# Mutating a minibinder against a bacterial lactamase

The target is a bacterial lactamase.

Target sequence: MIITYHKESFIRVQQGDLVVAFSPISREIDPKTTRFGADLCLTALNAPSFNGCETVTFGNKKPFVIDSPGEYEVDGIFIYGLASEGFEGKINTIFATEIDGVRLCHLGGLANPDLDPKTIEDIGGVDVLFVPIAGGPVLLPKDAAKLAASLEPKLIIPVMFENGAGQEALKTFAKEIGGEIGEQVDKLTLKRKDLEGKEGDLVIIKAT

Starting binder sequence: MKYEFELQLLKGRSLTVILDDDPVVGEEYTVKDNFGEEVTVVIADIKTKKSKDKLNIYVVFKFKYDGQEYETQYRLVKQ

A model of the two together, with the target as the first chain:
Amino acid sequence: MIITYHKESFIRVQQGDLVVAFSPISREIDPKTTRFGADLCLTALNAPSFNGCETVTFGNKKPFVIDSPGEYEVDGIFIYGLASEGFEGKINTIFATEIDGVRLCHLGGLANPDLDPKTIEDIGGVDVLFVPIAGGPVLLPKDAAKLAASLEPKLIIPVMFENGAGQEALKTFAKEIGGEIGEQVDKLTLKRKDLEGKEGDLVIIKAT
Amino acid sequence: MKYEFELQLLKGRSLTVILDDDPVVGEEYTVKDNFGEEVTVVIADIKTKKSKDKLNIYVVFKFKYDGQEYETQYRLVKQ
């Protein structure tokens, strides 16, 4: 699979012809955000920095939109949406899904690090974790690091770090998880096999 | 035929909605959360989606809880 980061919480996952968008940015607030066609649009919460599924309605693709907690199956893909406390006091949906044998969990715009034990159980095992670290309206970098460690992912991909304060948040986050800010990548190309021996490895994808 | 849904709320709360018959758009259910707070839930929509070689049915629930509006979707599974 190929994973790219598009600012804020916006993540694109491609597996073959399948394209999944997590929390695309509305072009009303960022007219320069990258457009592409997606099959699935998973929006963590109802704010313009998370709910821009029109950004991924492009070409011959019109995404199936998932914008709330629940249990979904789309084209053989199971998606669990888990309710949590989010940005601006909104309901945040944590998405857990498996694509090509890789378990993805996107924390969205999570603002409270204290997840209910049932929510943690329902997330299950995590291979790749997308975690907001910007602080203020979302998780503080130290709280994000503790939560990320508790979920025991193989890979940790921070989001919401590209603005002015985000680089300091990234340094704090990396220190708290015991990782290093290495070379930031333009994309992550990943197969199930590449996860062998990974335990909480920090991967920083540059926003495009 | 009976269907059971557990609708997720914040702070470890949930609503159990039991349908004695097939879901119908506009039907209302007054239920209690797992802490005894009463909530009225409405079936707002019924959506279908083809998945592989089968058709999945999703029930859309609408309700207000603790000052927030919810519109959540759950797969219809026969008991």

Nothing here was measured; every structure and outcome is a computational prediction.

## The aromatic residues of strand 6

The first variant, T72Y in binder strand 6, is predicted to boost binding. Threonine and tyrosine both rest against target P69, and an aromatic ring plausibly covers a proline better than a short branched side chain does. Strand 1 adjusts too: binder E6 gains a salt bridge to target K118, and binder Q8 trades a hydrogen bond with the backbone of target G81 for one with target T119. The gain may therefore not be purely local. T72Y is carried forward.

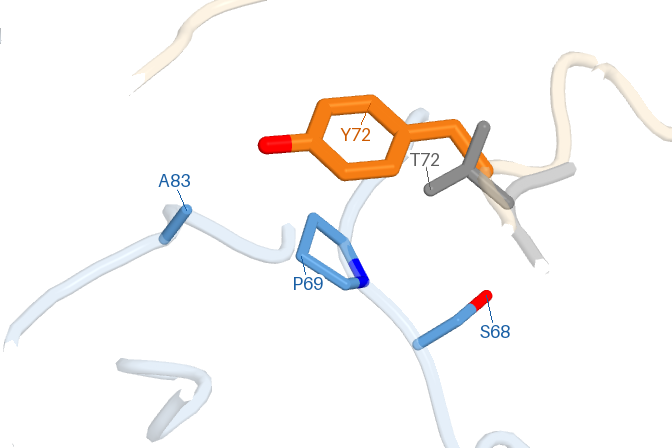
T72Y beside target S68, P69 and A83, with the old side chain in gray, the new one in orange and target residues in blue. In every panel, a dashed line is a polar contact in that particular model; the description keeps to bonds found in a majority of the models.

Y70M, on the same strand, underperforms in silico against the best design so far. Methionine still touches target I91, but binder E6 loses its salt bridge and binder Q8 loses its hydrogen bond to the backbone of target A83. A rigid ring may seat the binder on I91 better than a flexible chain, and Y70 stays.

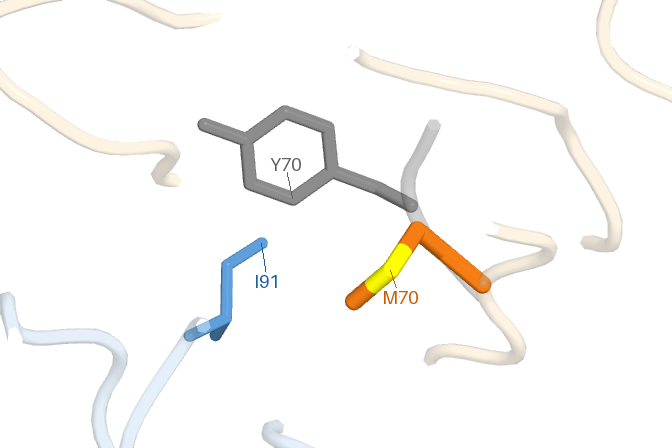
Y70M next to target I91.

With Y74V, also in strand 6, the predicted loss is large. The tyrosine lies over target G70 and E71, whereas the valine variant cannot be placed reliably on the target. Glycine leaves the backbone exposed for a flat ring to cover, and valine is probably too short to do that.

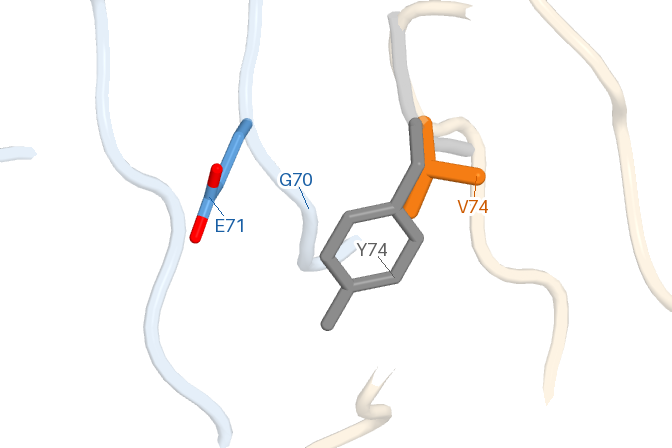
Y74V with target G70 and E71.

## Strand 4 and the target's acidic stretch

K49E, in binder strand 4, is expected to reduce affinity. The lysine leans on target F64. Glutamate keeps that contact and reaches target V74, but brings a negative charge close to target D75. Repulsion is a reasonable suspect, although the salt bridge from binder E6 also disappears.

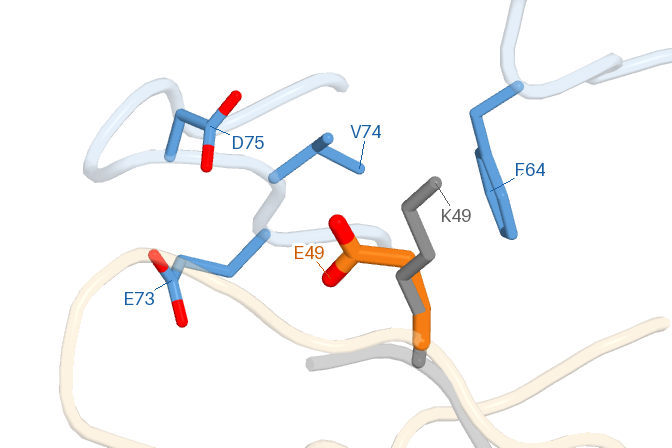
K49E among target F64, E73, V74 and D75.

Two residues along, S51V is predicted to diminish binding sharply. The serine hydrogen-bonds to target E73 and to the backbone of target D75; with valine, no dependable binding mode emerges. Valine has no hydroxyl and adds branched bulk, which likely makes it a poor fit for this polar spot. Neither strand 4 mutation is kept.

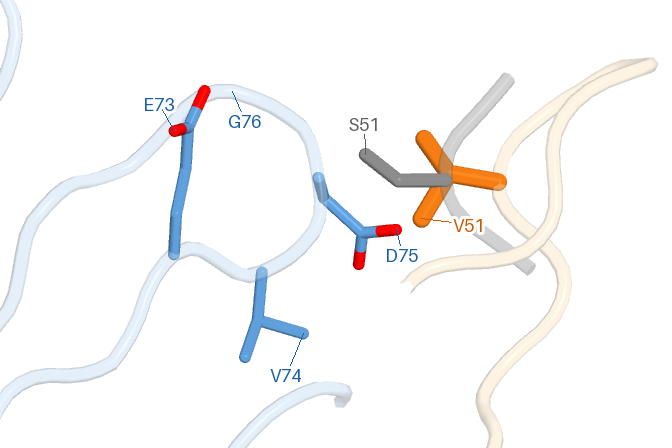
S51V alongside target E73, V74, D75 and G76.

## Strand 1 and the wider sheet

L9E, in binder strand 1, brings a large predicted loss. The leucine only grazes target D116, yet the glutamate variant has no well-defined position on the target. So light a contact hardly explains the result, though repulsion from D116 or damage to the binder's own packing could contribute.

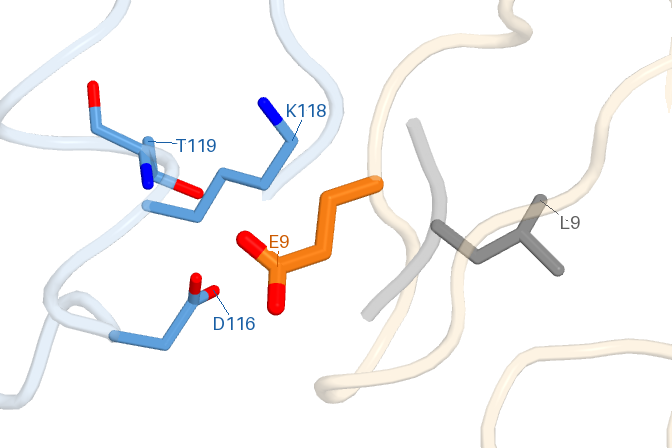
L9E, laid onto the earlier design's pose, near target D116, K118 and T119.

The double mutation G12R/Q73L underperforms badly in silico. Binder G12, in a loop, sits at the edge of contact with target D116. Binder Q73, in strand 6, pairs its backbone with those of target P69 and E71 and lies against target Y72. After the change, the placement of the binder is uncertain. Arginine might strain a turn that needs glycine, or leucine might disturb the strand pairing, but the effects cannot be separated.

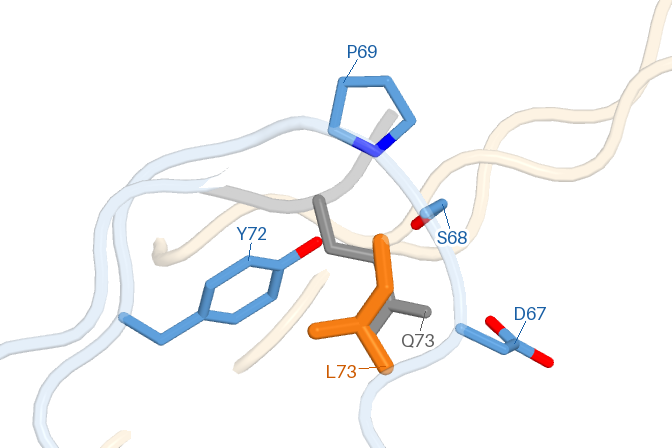
Q73L with target D67, S68, P69 and Y72.

Back on strand 4, K49S is predicted to diminish binding. Serine retains the contact with target F64 and adds V74, but binder Q73 loses its backbone pairing with target P69 and E71 and bonds to target D67 and S68 instead. That suggests a shifted sheet. The best design so far still carries T72Y alone.

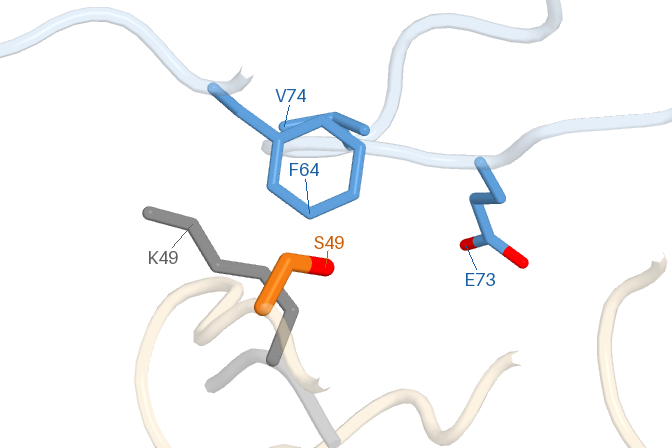
K49S near target F64, E73 and V74.

Q8L, in strand 1, is expected to enhance affinity. The glutamine touches target L82 and A83 and hydrogen-bonds to the A83 backbone and to target T119. Leucine gives these up and settles against target K118, presumably along the hydrocarbon part of the lysine. Hydrogen bonds that must compete with water can be worth less than such nonpolar contact. Binder Q68 also gains a hydrogen bond to the backbone of target G89, while binder E71 ends up near target D67.

The salt bridge between binder E6 and target K118 vanishes here as well, so its loss alone is a weak explanation for the earlier setbacks. Q8L joins T72Y.

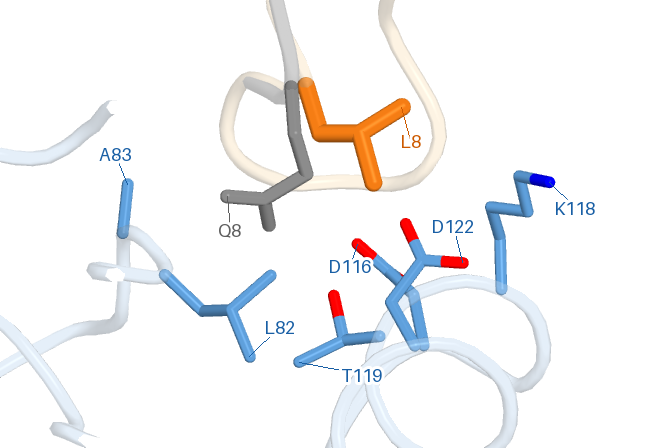
Q8L amid target L82, A83, D116, K118, T119 and D122.

## Polar contacts along strands 5 and 6

E71Q/Y74F, a pair in strand 6, outperforms the best design so far in silico. Binder E71 faces the like charge of target D67, whereas neutral glutamine hydrogen-bonds to D67 and touches target S68. At binder position 74, phenylalanine covers target G70 and E71 just as tyrosine does, so the hydroxyl appears dispensable. Relief of repulsion is an attractive explanation, but neither mutation is tested alone. Both are carried forward.

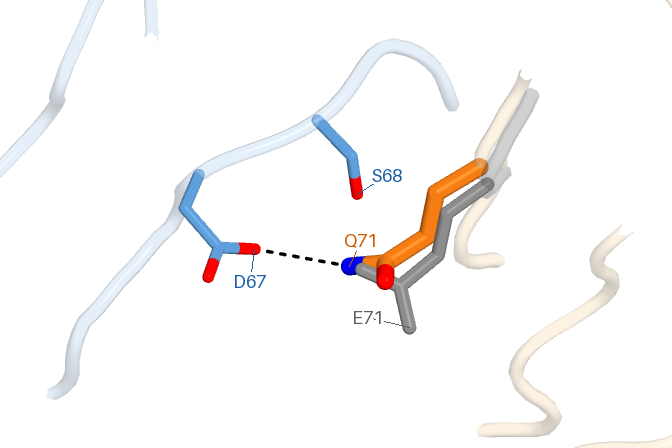
E71Q facing target D67 and S68.

N56S, in strand 5, gives a predicted loss. Asparagine hydrogen-bonds to both the side chain and the backbone of target E73, which the shorter serine scarcely reaches. Binder S51 also loses its bond to the backbone of target D75. A new salt bridge from binder R75 to target E73 apparently does not compensate, and N56 stays.

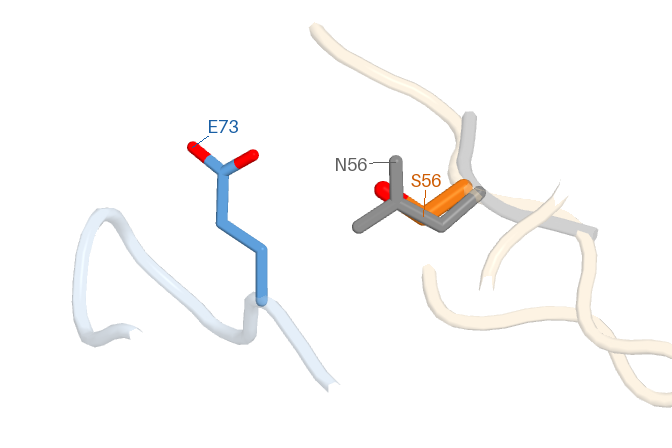
N56S beside target E73.

E69N, in strand 6, leaves predicted binding essentially unchanged. Either side chain only brushes target I91, so there seems to be little interaction to gain or lose. The mutation is not kept.

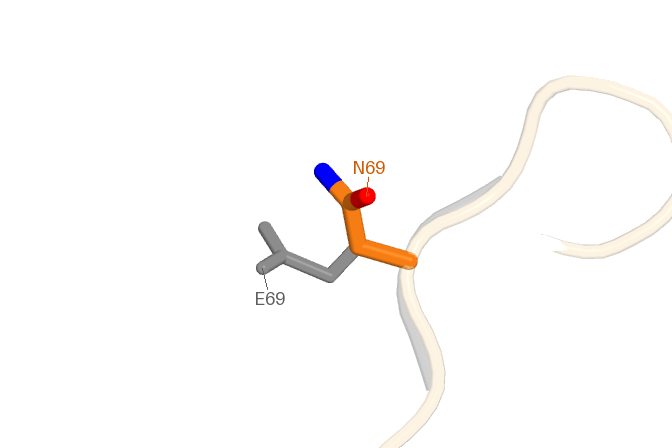
E69N, with no target residue close enough to be drawn.

## The patches around target F64 and I91

K49Y is expected to reduce affinity. Locally the tyrosine does more than lysine, keeping target F64, adding V74 and hydrogen-bonding to target D75. However, binder N56 loses its hydrogen bonds to target E73, and binder S51 loses its bond to the D75 backbone. The ring seems to make its own contacts at the expense of the neighboring polar network.

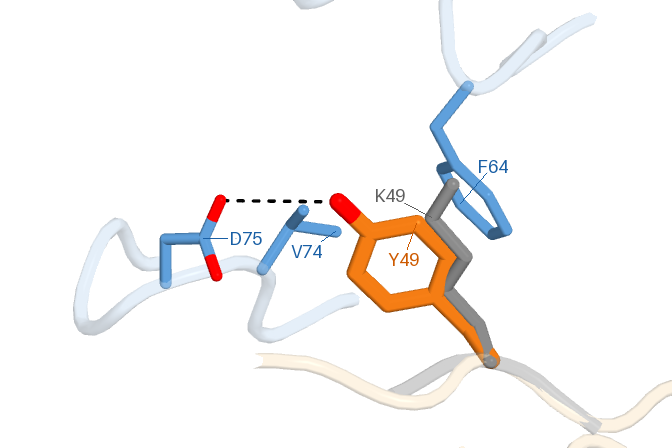
K49Y with target F64, V74 and D75.

K49R/K50R underperforms by a wide margin in silico. Binder R49 keeps target F64, adds V74 and forms a salt bridge with target D75, while binder position 50 has no persistent target contact before or after. These contacts do not explain the loss, and it cannot be assigned to either mutation.

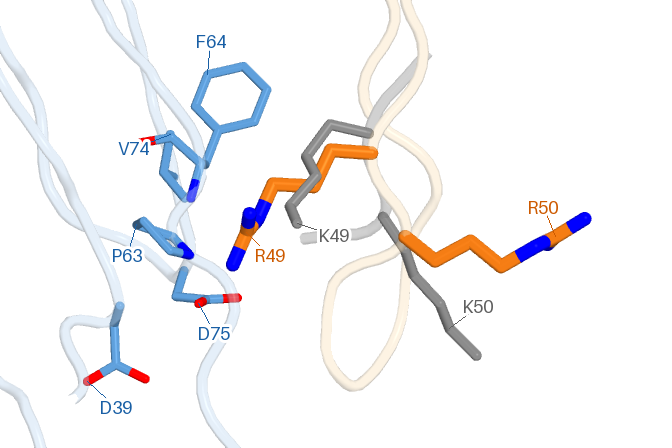
K49R/K50R with target D39, P63, F64, V74 and D75.

For L10N, in strand 1, a steep loss of binding is predicted. Leucine nestles against target A83, S84, E85 and I91, and the asparagine variant finds no convincing fit on the target. The side chains are similar in size, so the likely problem is putting a polar amide on a patch that suits hydrocarbon.

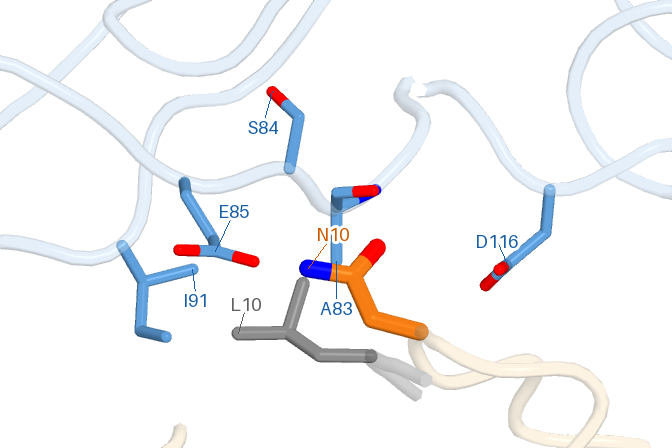
L10N, laid onto the earlier design's pose, near target A83, S84, E85, I91 and D116.

K49S, now in the background that includes Q8L and E71Q/Y74F, is again predicted to diminish binding. Serine touches target F64 as lysine does, and this time no other contacts change, so the shifted sheet seen earlier cannot be the whole explanation. The binder keeps K49.

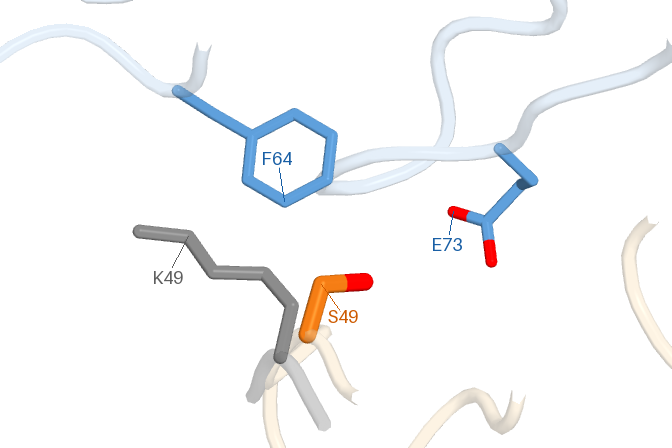
K49S beside target F64 and E73.

## What this target wants from a binder

The best design overall is Q8L/E71Q/T72Y/Y74F. It far outperforms the starting design in silico, and its interface is predicted with confidence.

Final binder sequence: MKYEFELLLLKGRSLTVILDDDPVVGEEYTVKDNFGEEVTVVIADIKTKKSKDKLNIYVVFKFKYDGQEYQYQFRLVKQ

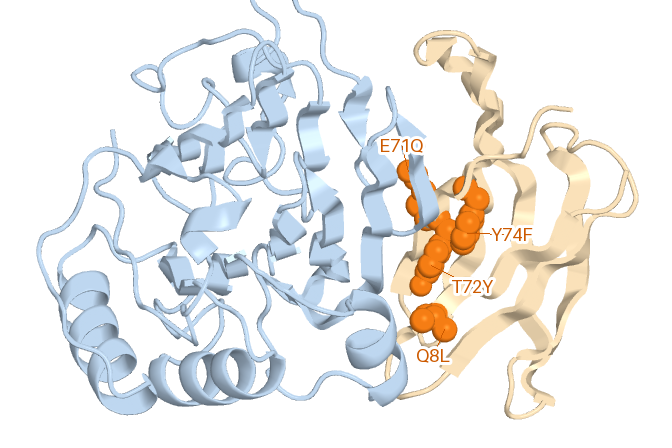
The whole final complex, with the target in pale blue, the binder in pale orange and the side chains of Q8L/E71Q/T72Y/Y74F as orange spheres.

The predictions favor a binder strand that pairs with the target's backbone, as binder Q73 and R75 do along target P69 and E71. Around that pairing they favor aromatic rings: binder Y70 on target I91, Y72 on target P69, and F74 over target G70 and E71. Strand 1 does best with nonpolar side chains, with binder L8 against target K118, L10 on the patch around target A83 and I91, and L9 retained between them.

The target's acidic residues are well served by neutral hydrogen-bonding partners of suitable length: binder S51 at target E73 and D75, binder N56 at target E73, and probably binder Q71 at target D67. Binder K54 adds a salt bridge to target E73, though it is never varied. At binder position 49, beside target F64, lysine fares better than every alternative tried, for reasons the contacts leave open.

The predictions disfavor acidic side chains near the target's aspartates, removing the rings of strand 6, making binder position 10 polar, and disturbing the hydrogen bonds around target E73. An added contact or salt bridge does not by itself bring a predicted gain, so each one has to be weighed against what changes across the rest of the interface.